Shaping a minibinder for Ribonuclease VapC

The target is Ribonuclease VapC, or possibly one domain of it: MVKALFDTNILIDYLGGVESARTELGRYDYRAISTISWMEVLVGTSSHDEAAMRAWLSSFDVIALDEAVANRAVTIRQERRIRLPDAIVWASAQVNGLLLVSRNTKDFPATEPGVRVPYQI

The starting design is a 75-residue minibinder: SLKGLSKKDMRKLFIKQMKKFMKTDLKRWAERNGNDDDDDEDEMLADFDDDDDDDDDDMTWEEFEEFQRELRRPS

All structures and binding effects here are predicted by computer, and none is an experimental finding.

The binder's first helix lies along the target, with F14 against target T35, I36 and M39, M18 against target L65 and I88, and M22 against target A70, A73, V74 and L84. The second helix meets target R77 and R83. From the third, W61, F64 and Q68 gather around target L65, while L71 and R72 rest on target W38. Each mutant is made from the best design so far, the incumbent, and compared with it. Substitutions always refer to the binder.

What does W29→R + Q68→I do? It underperforms in silico. In the first helix, W29 lies against target Q78 and hydrogen-bonds to it; in the third, Q68 hydrogen-bonds to target T35 and the backbone of target L65. Isoleucine's side chain cannot make such bonds, but the mutant has no reliable placement, so the cause is uncertain.

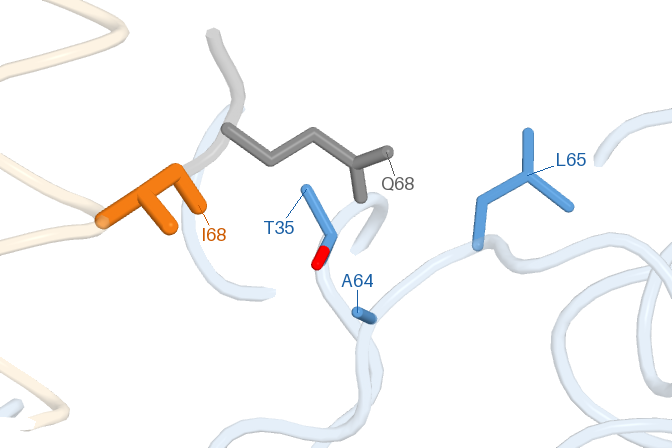
Q68→I is overlaid on the earlier pose near target T35, A64 and L65, with the old side chain gray, the new orange and target residues blue. Only one of the repeated predictions is pictured each time, with dashes for its possible hydrogen bonds; the text counts only contacts that most of the models share.

How does M22→Y + D47→A + Q68→K fare? It underperforms badly in silico and cannot be placed with confidence. Tyrosine may crowd the hydrophobic patch under M22, alanine cannot keep D47's salt bridge to target R83, and lysine cannot accept hydrogen bonds as Q68 can. Any of these could contribute.

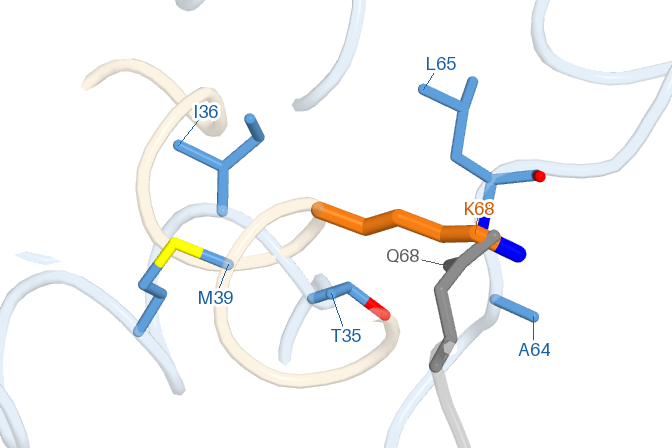
Q68→K is overlaid on the earlier pose near target T35, I36, M39, A64 and L65.

What about N35→L, in a loop? This mutant outperforms the start in silico and becomes the incumbent. Neither residue touches the target consistently, and a few contacts elsewhere disappear, including W29's hydrogen bond to target Q78. The contacts do not explain the gain.

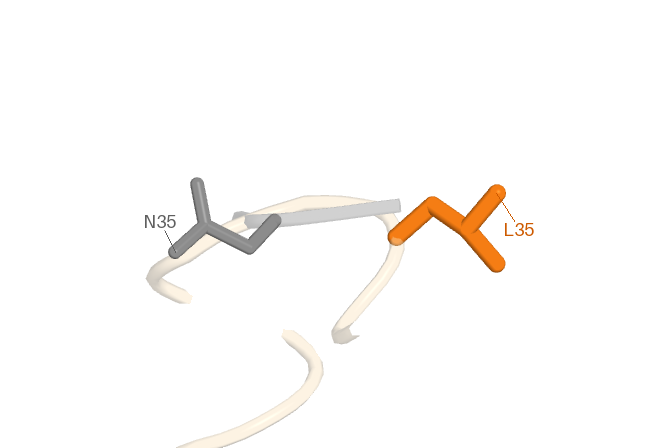
N35→L is shown with no target residue close enough to draw.

What happens with R72→W, in the third helix? In silico, it underperforms. Tryptophan keeps arginine's contacts with target W38 and V62, reaches target T35, I63 and A64, and hydrogen-bonds to target T35. The rigid ring may be awkward to accommodate; a broader contact need not be a better one.

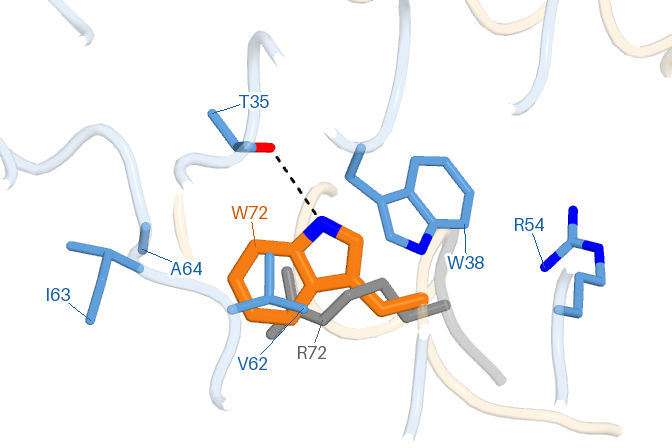
R72→W is shown among target T35, W38, R54, V62, I63 and A64.

Does D40→E + D47→E change anything? It ties with the incumbent in silico and is not kept. Neither aspartate now has a stable target contact. The glutamates preserve the charge with a longer reach, yet E40, in the loop, only grazes target R81, and E47, in the second helix, finds no lasting partner.

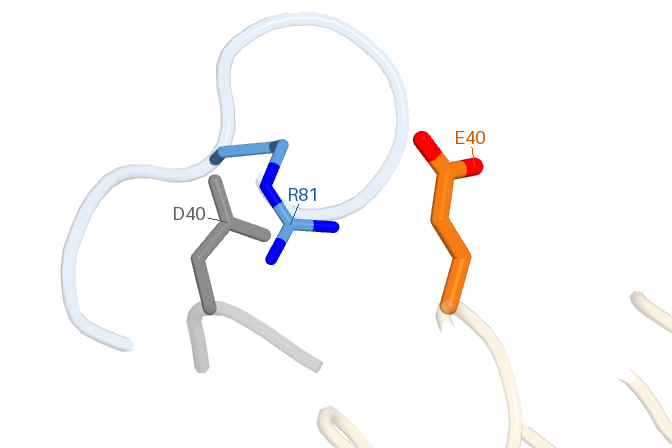
D40→E is shown beside target R81.

How does the first helix take M22→Y + L26→Y? The pair underperforms in silico. Y22 keeps methionine's contact with target A70 but trades target L84 for hydrogen bonds to target N71. Y26 settles on target L84, which leucine only brushed. The binder shifts, and M18 leaves target L65, suggesting that the two rings disturb the helix's seating.

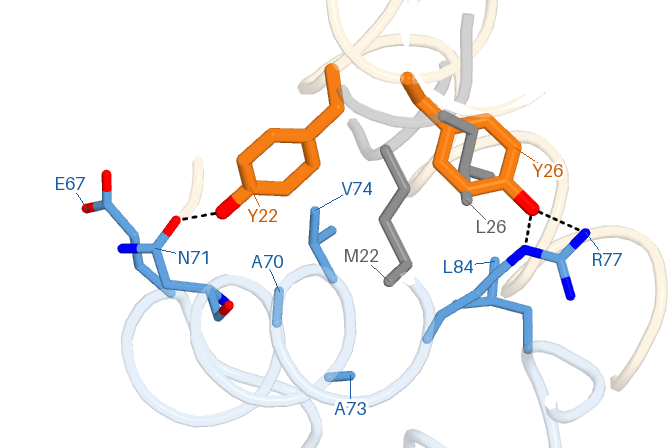
M22→Y + L26→Y is shown with target E67, A70, N71, A73, V74, R77 and L84.

And M10→L + D40→E + D47→E? This combination underperforms in silico. M10, in the first helix, skims target R54, whereas none of the new residues holds a target contact. Since the glutamates alone made little difference, suspicion falls on leucine in this setting, though so faint a lost contact explains little.

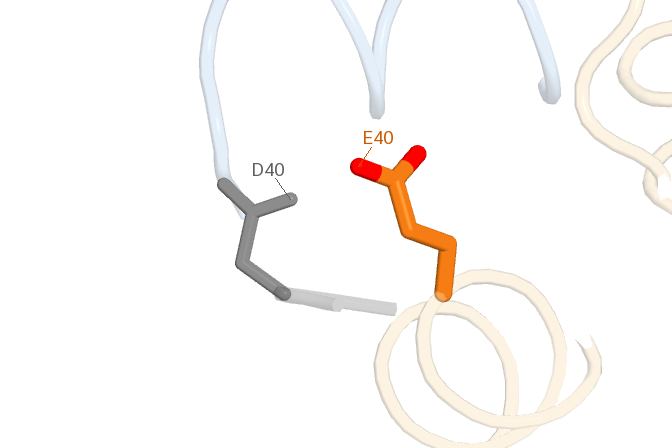
D40→E is shown with no target residue in drawing range.

What comes of F14→W + D40→P + E41→L? It underperforms heavily in silico, with no dependable pose. Tryptophan may be too large for F14's place against target T35, I36 and M39. The loop residues have no regular target contact, but proline restricts the backbone and leucine removes a charge, so they could also matter.

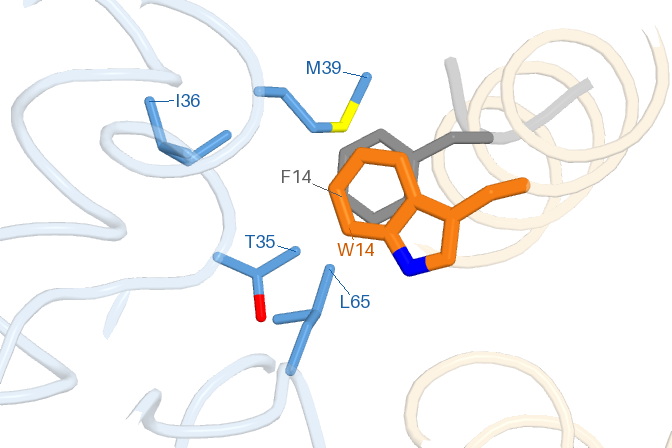
F14→W is shown near target T35, I36, M39 and L65.

Where does K7→I + E41→D + L71→M land? It outperforms the incumbent in silico and replaces it. I7 gives up lysine's hydrogen bond to the backbone of target T45, keeps target L42 and E50, and adds target V43. M71 retains leucine's contact with target W38 and backbone hydrogen bond to target R54, while adding target M39. D41 lightly touches target R77, R81 and R83. Fuller hydrophobic packing is a plausible reason, though no substitution can be credited alone.

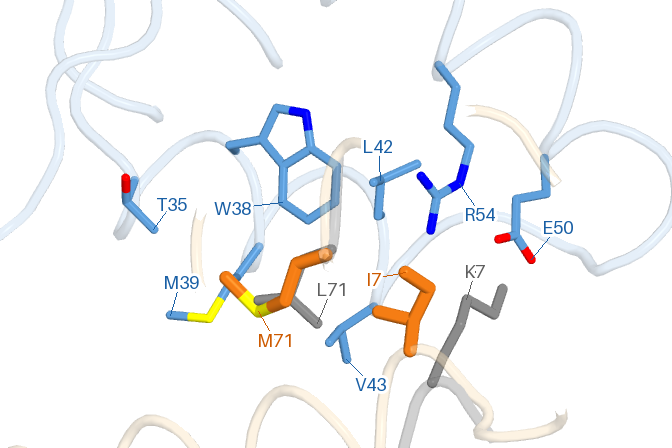
K7→I + L71→M is shown with target T35, W38, M39, L42, V43, E50 and R54.

What is the effect of I7→L + W29→K + D42→E? The mutant underperforms in silico. Leucine keeps only target L42 of isoleucine's three partners. K29 leaves target Q78 to touch target V74 and hydrogen-bond to target T75, while E42 loses the loop's salt bridge to target R77. Even chemically conservative substitutions can shed contacts.

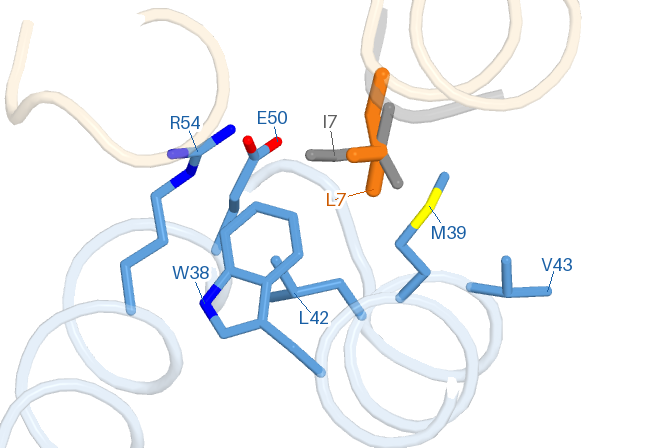
I7→L is shown with target W38, M39, L42, V43, E50 and R54.

How about D42→F + E65→M + M71→S? In silico it underperforms by a wide margin, and its placement is unresolved. Phenylalanine cannot form a salt bridge with target R77, and serine is probably too small to cover target W38 and M39. Any benefit from removing E65's charge beside target D66 is hidden.

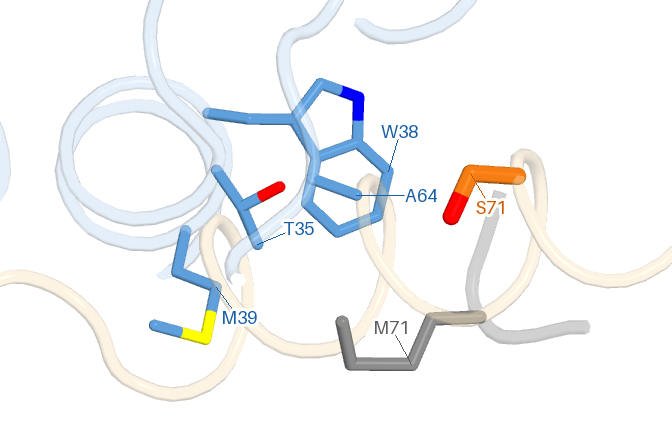
M71→S is overlaid on the earlier pose near target T35, W38, M39 and A64.

What does R11→M + M71→Y + R72→K bring? It underperforms severely in silico. M11 adds target V43 to arginine's contact with target M39, and K72 adds a hydrogen bond to target T35. However, Y71 loses target M39, the binder shifts, and M22 leaves target V74. The altered seating may outweigh the local gains.

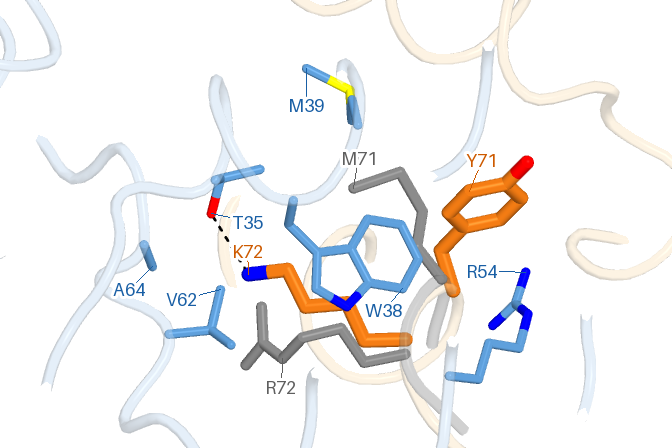
M71→Y + R72→K is shown with target T35, W38, M39, R54, V62 and A64.

What follows from D41→T + F64→V? This mutant underperforms sharply in silico and yields no trustworthy pose. Threonine removes a negative charge near target R77, R81 and R83. Valine, smaller and less suited to helices, may fail to replace F64 against target L65. The two effects cannot be separated.

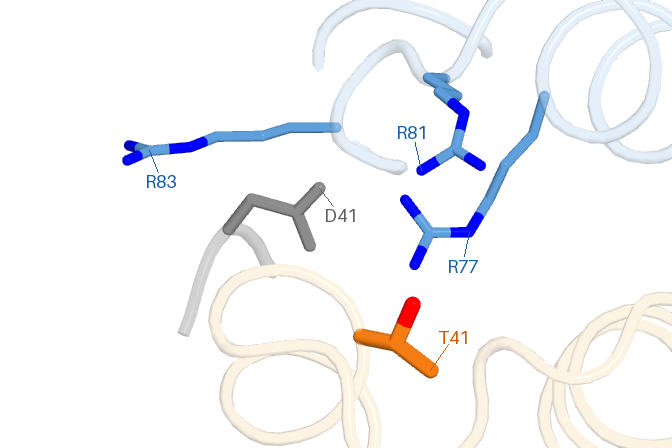
D41→T is overlaid on the earlier pose near target R77, R81 and R83.

Does R32→L + D41→N + R73→Q make a difference? It runs about level in silico, so the incumbent stays. Position 32 has no persistent target contact either way, N41 loses aspartate's faint contacts, and Q73 makes a backbone hydrogen bond to target R54. The charge at 41 appears dispensable in this combination.

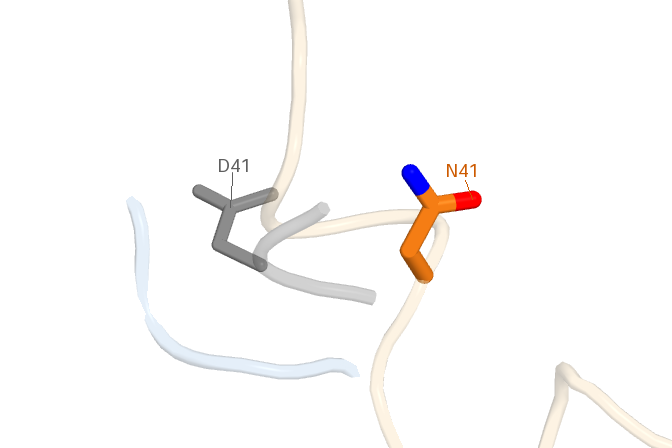
D41→N is shown with no target residue near enough to draw.

How does D25→V + D47→E compare? It outperforms the incumbent in silico and is carried forward. In the first helix, aspartate touches only target V74, whereas valine also reaches target A70 and N71, plausibly suiting this largely nonpolar surface better. E47 just brushes target R83. Binder R28 gains a salt bridge to target E67, and W29 meets target V74 as M22 leaves it. The contacts point toward valine, but it is not tested alone.

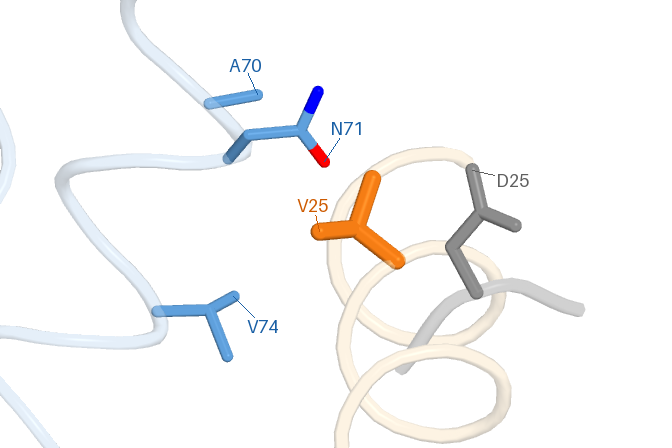
D25→V is shown with target A70, N71 and V74.

What does D40→E do by itself? It underperforms markedly in silico. Aspartate has no settled target contact, and glutamate only skims target R77, Q78 and R81. Elsewhere, I7, F14 and M18 lose target W38, L65 and I88 respectively, while other contacts form. That rearrangement may be the cost, but the substitution was tolerated alongside D47→E earlier, so its effect seems to depend on the surrounding sequence.

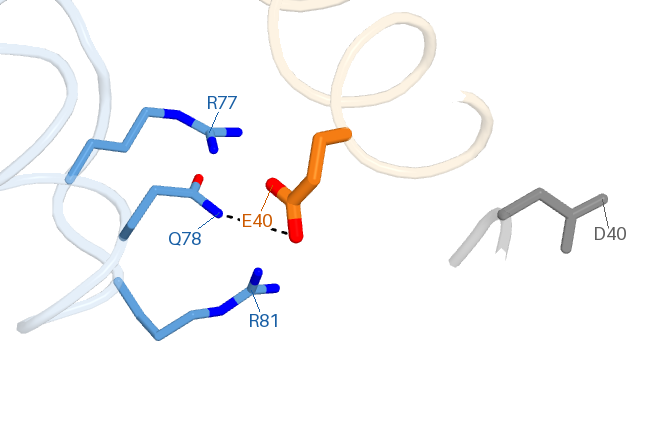
D40→E is shown with target R77, Q78 and R81.

What results from R72→I + S75→Q? It roughly matches the incumbent in silico and is set aside. Isoleucine preserves the contacts with target W38 and V62, suggesting that arginine serves here mainly through its hydrocarbon portion. At the binder's tip, Q75 newly touches target R54, without a net gain.

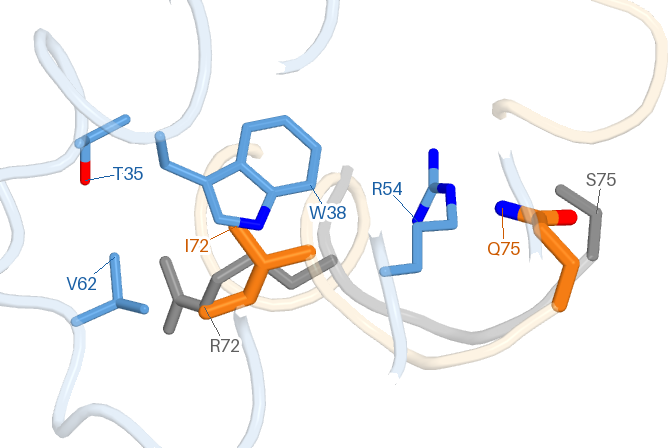
R72→I + S75→Q is shown with target T35, W38, R54 and V62.

And M10→L + R72→I + P74→L? The result in silico is essentially unchanged, and the incumbent remains. I72 again covers target W38 and V62. L10 only grazes target M39 and R54, and L74, in the tail, scarcely reaches target R54. Leucine at 10 is therefore tolerated in this combination.

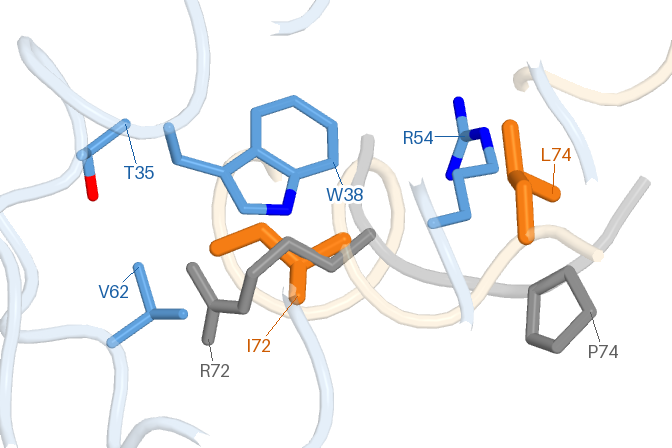
R72→I + P74→L is shown with target T35, W38, R54 and V62.

The best design carries K7→I + D25→V + N35→L + E41→D + D47→E + L71→M. It far outperforms the start in silico, and its interface is predicted with confidence.

Its sequence is: SLKGLSIKDMRKLFIKQMKKFMKTVLKRWAERNGLDDDDDDDEMLAEFDDDDDDDDDDMTWEEFEEFQREMRRPS

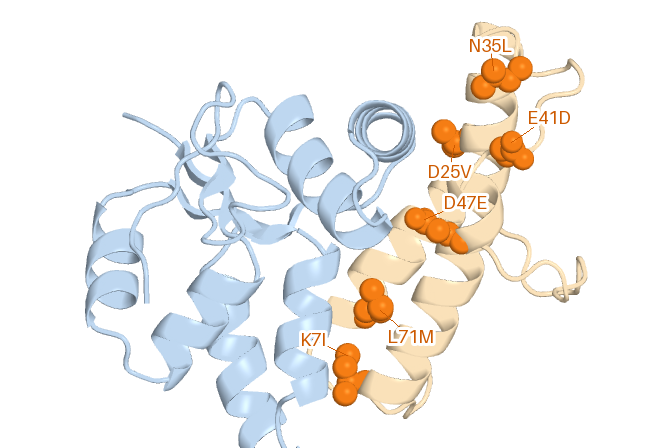
The final complex shows the target in pale blue, the binder in pale orange and the side chains changed from the start as orange spheres.

What does this target want from a binder? The predictions favor well-fitted hydrophobic side chains across two patches. Around target I36, W38, M39, L42 and V43, they favor branched isoleucine at binder position 7, phenylalanine at 14 and flexible methionine at 71, with arginine or isoleucine at 72. Across target L65, A70, V74, L84 and I88, the favored design uses methionines at 18 and 22, a small valine at 25, and aromatics at 29, 61 and 64. Its polar anchors are Q68, hydrogen-bonding to target T35 and the backbone of target L65, and R28, pairing with target E67.

The predictions argue against tryptophan at binder position 72 and, in the final sequence, glutamate at 40. Larger rings at 14, 22, 26 or 71, smaller residues at 64 or 71, and replacing Q68 also warrant caution, although these appear only in combinations. Extra contacts offer little predicted benefit when the rest of the binder is unseated.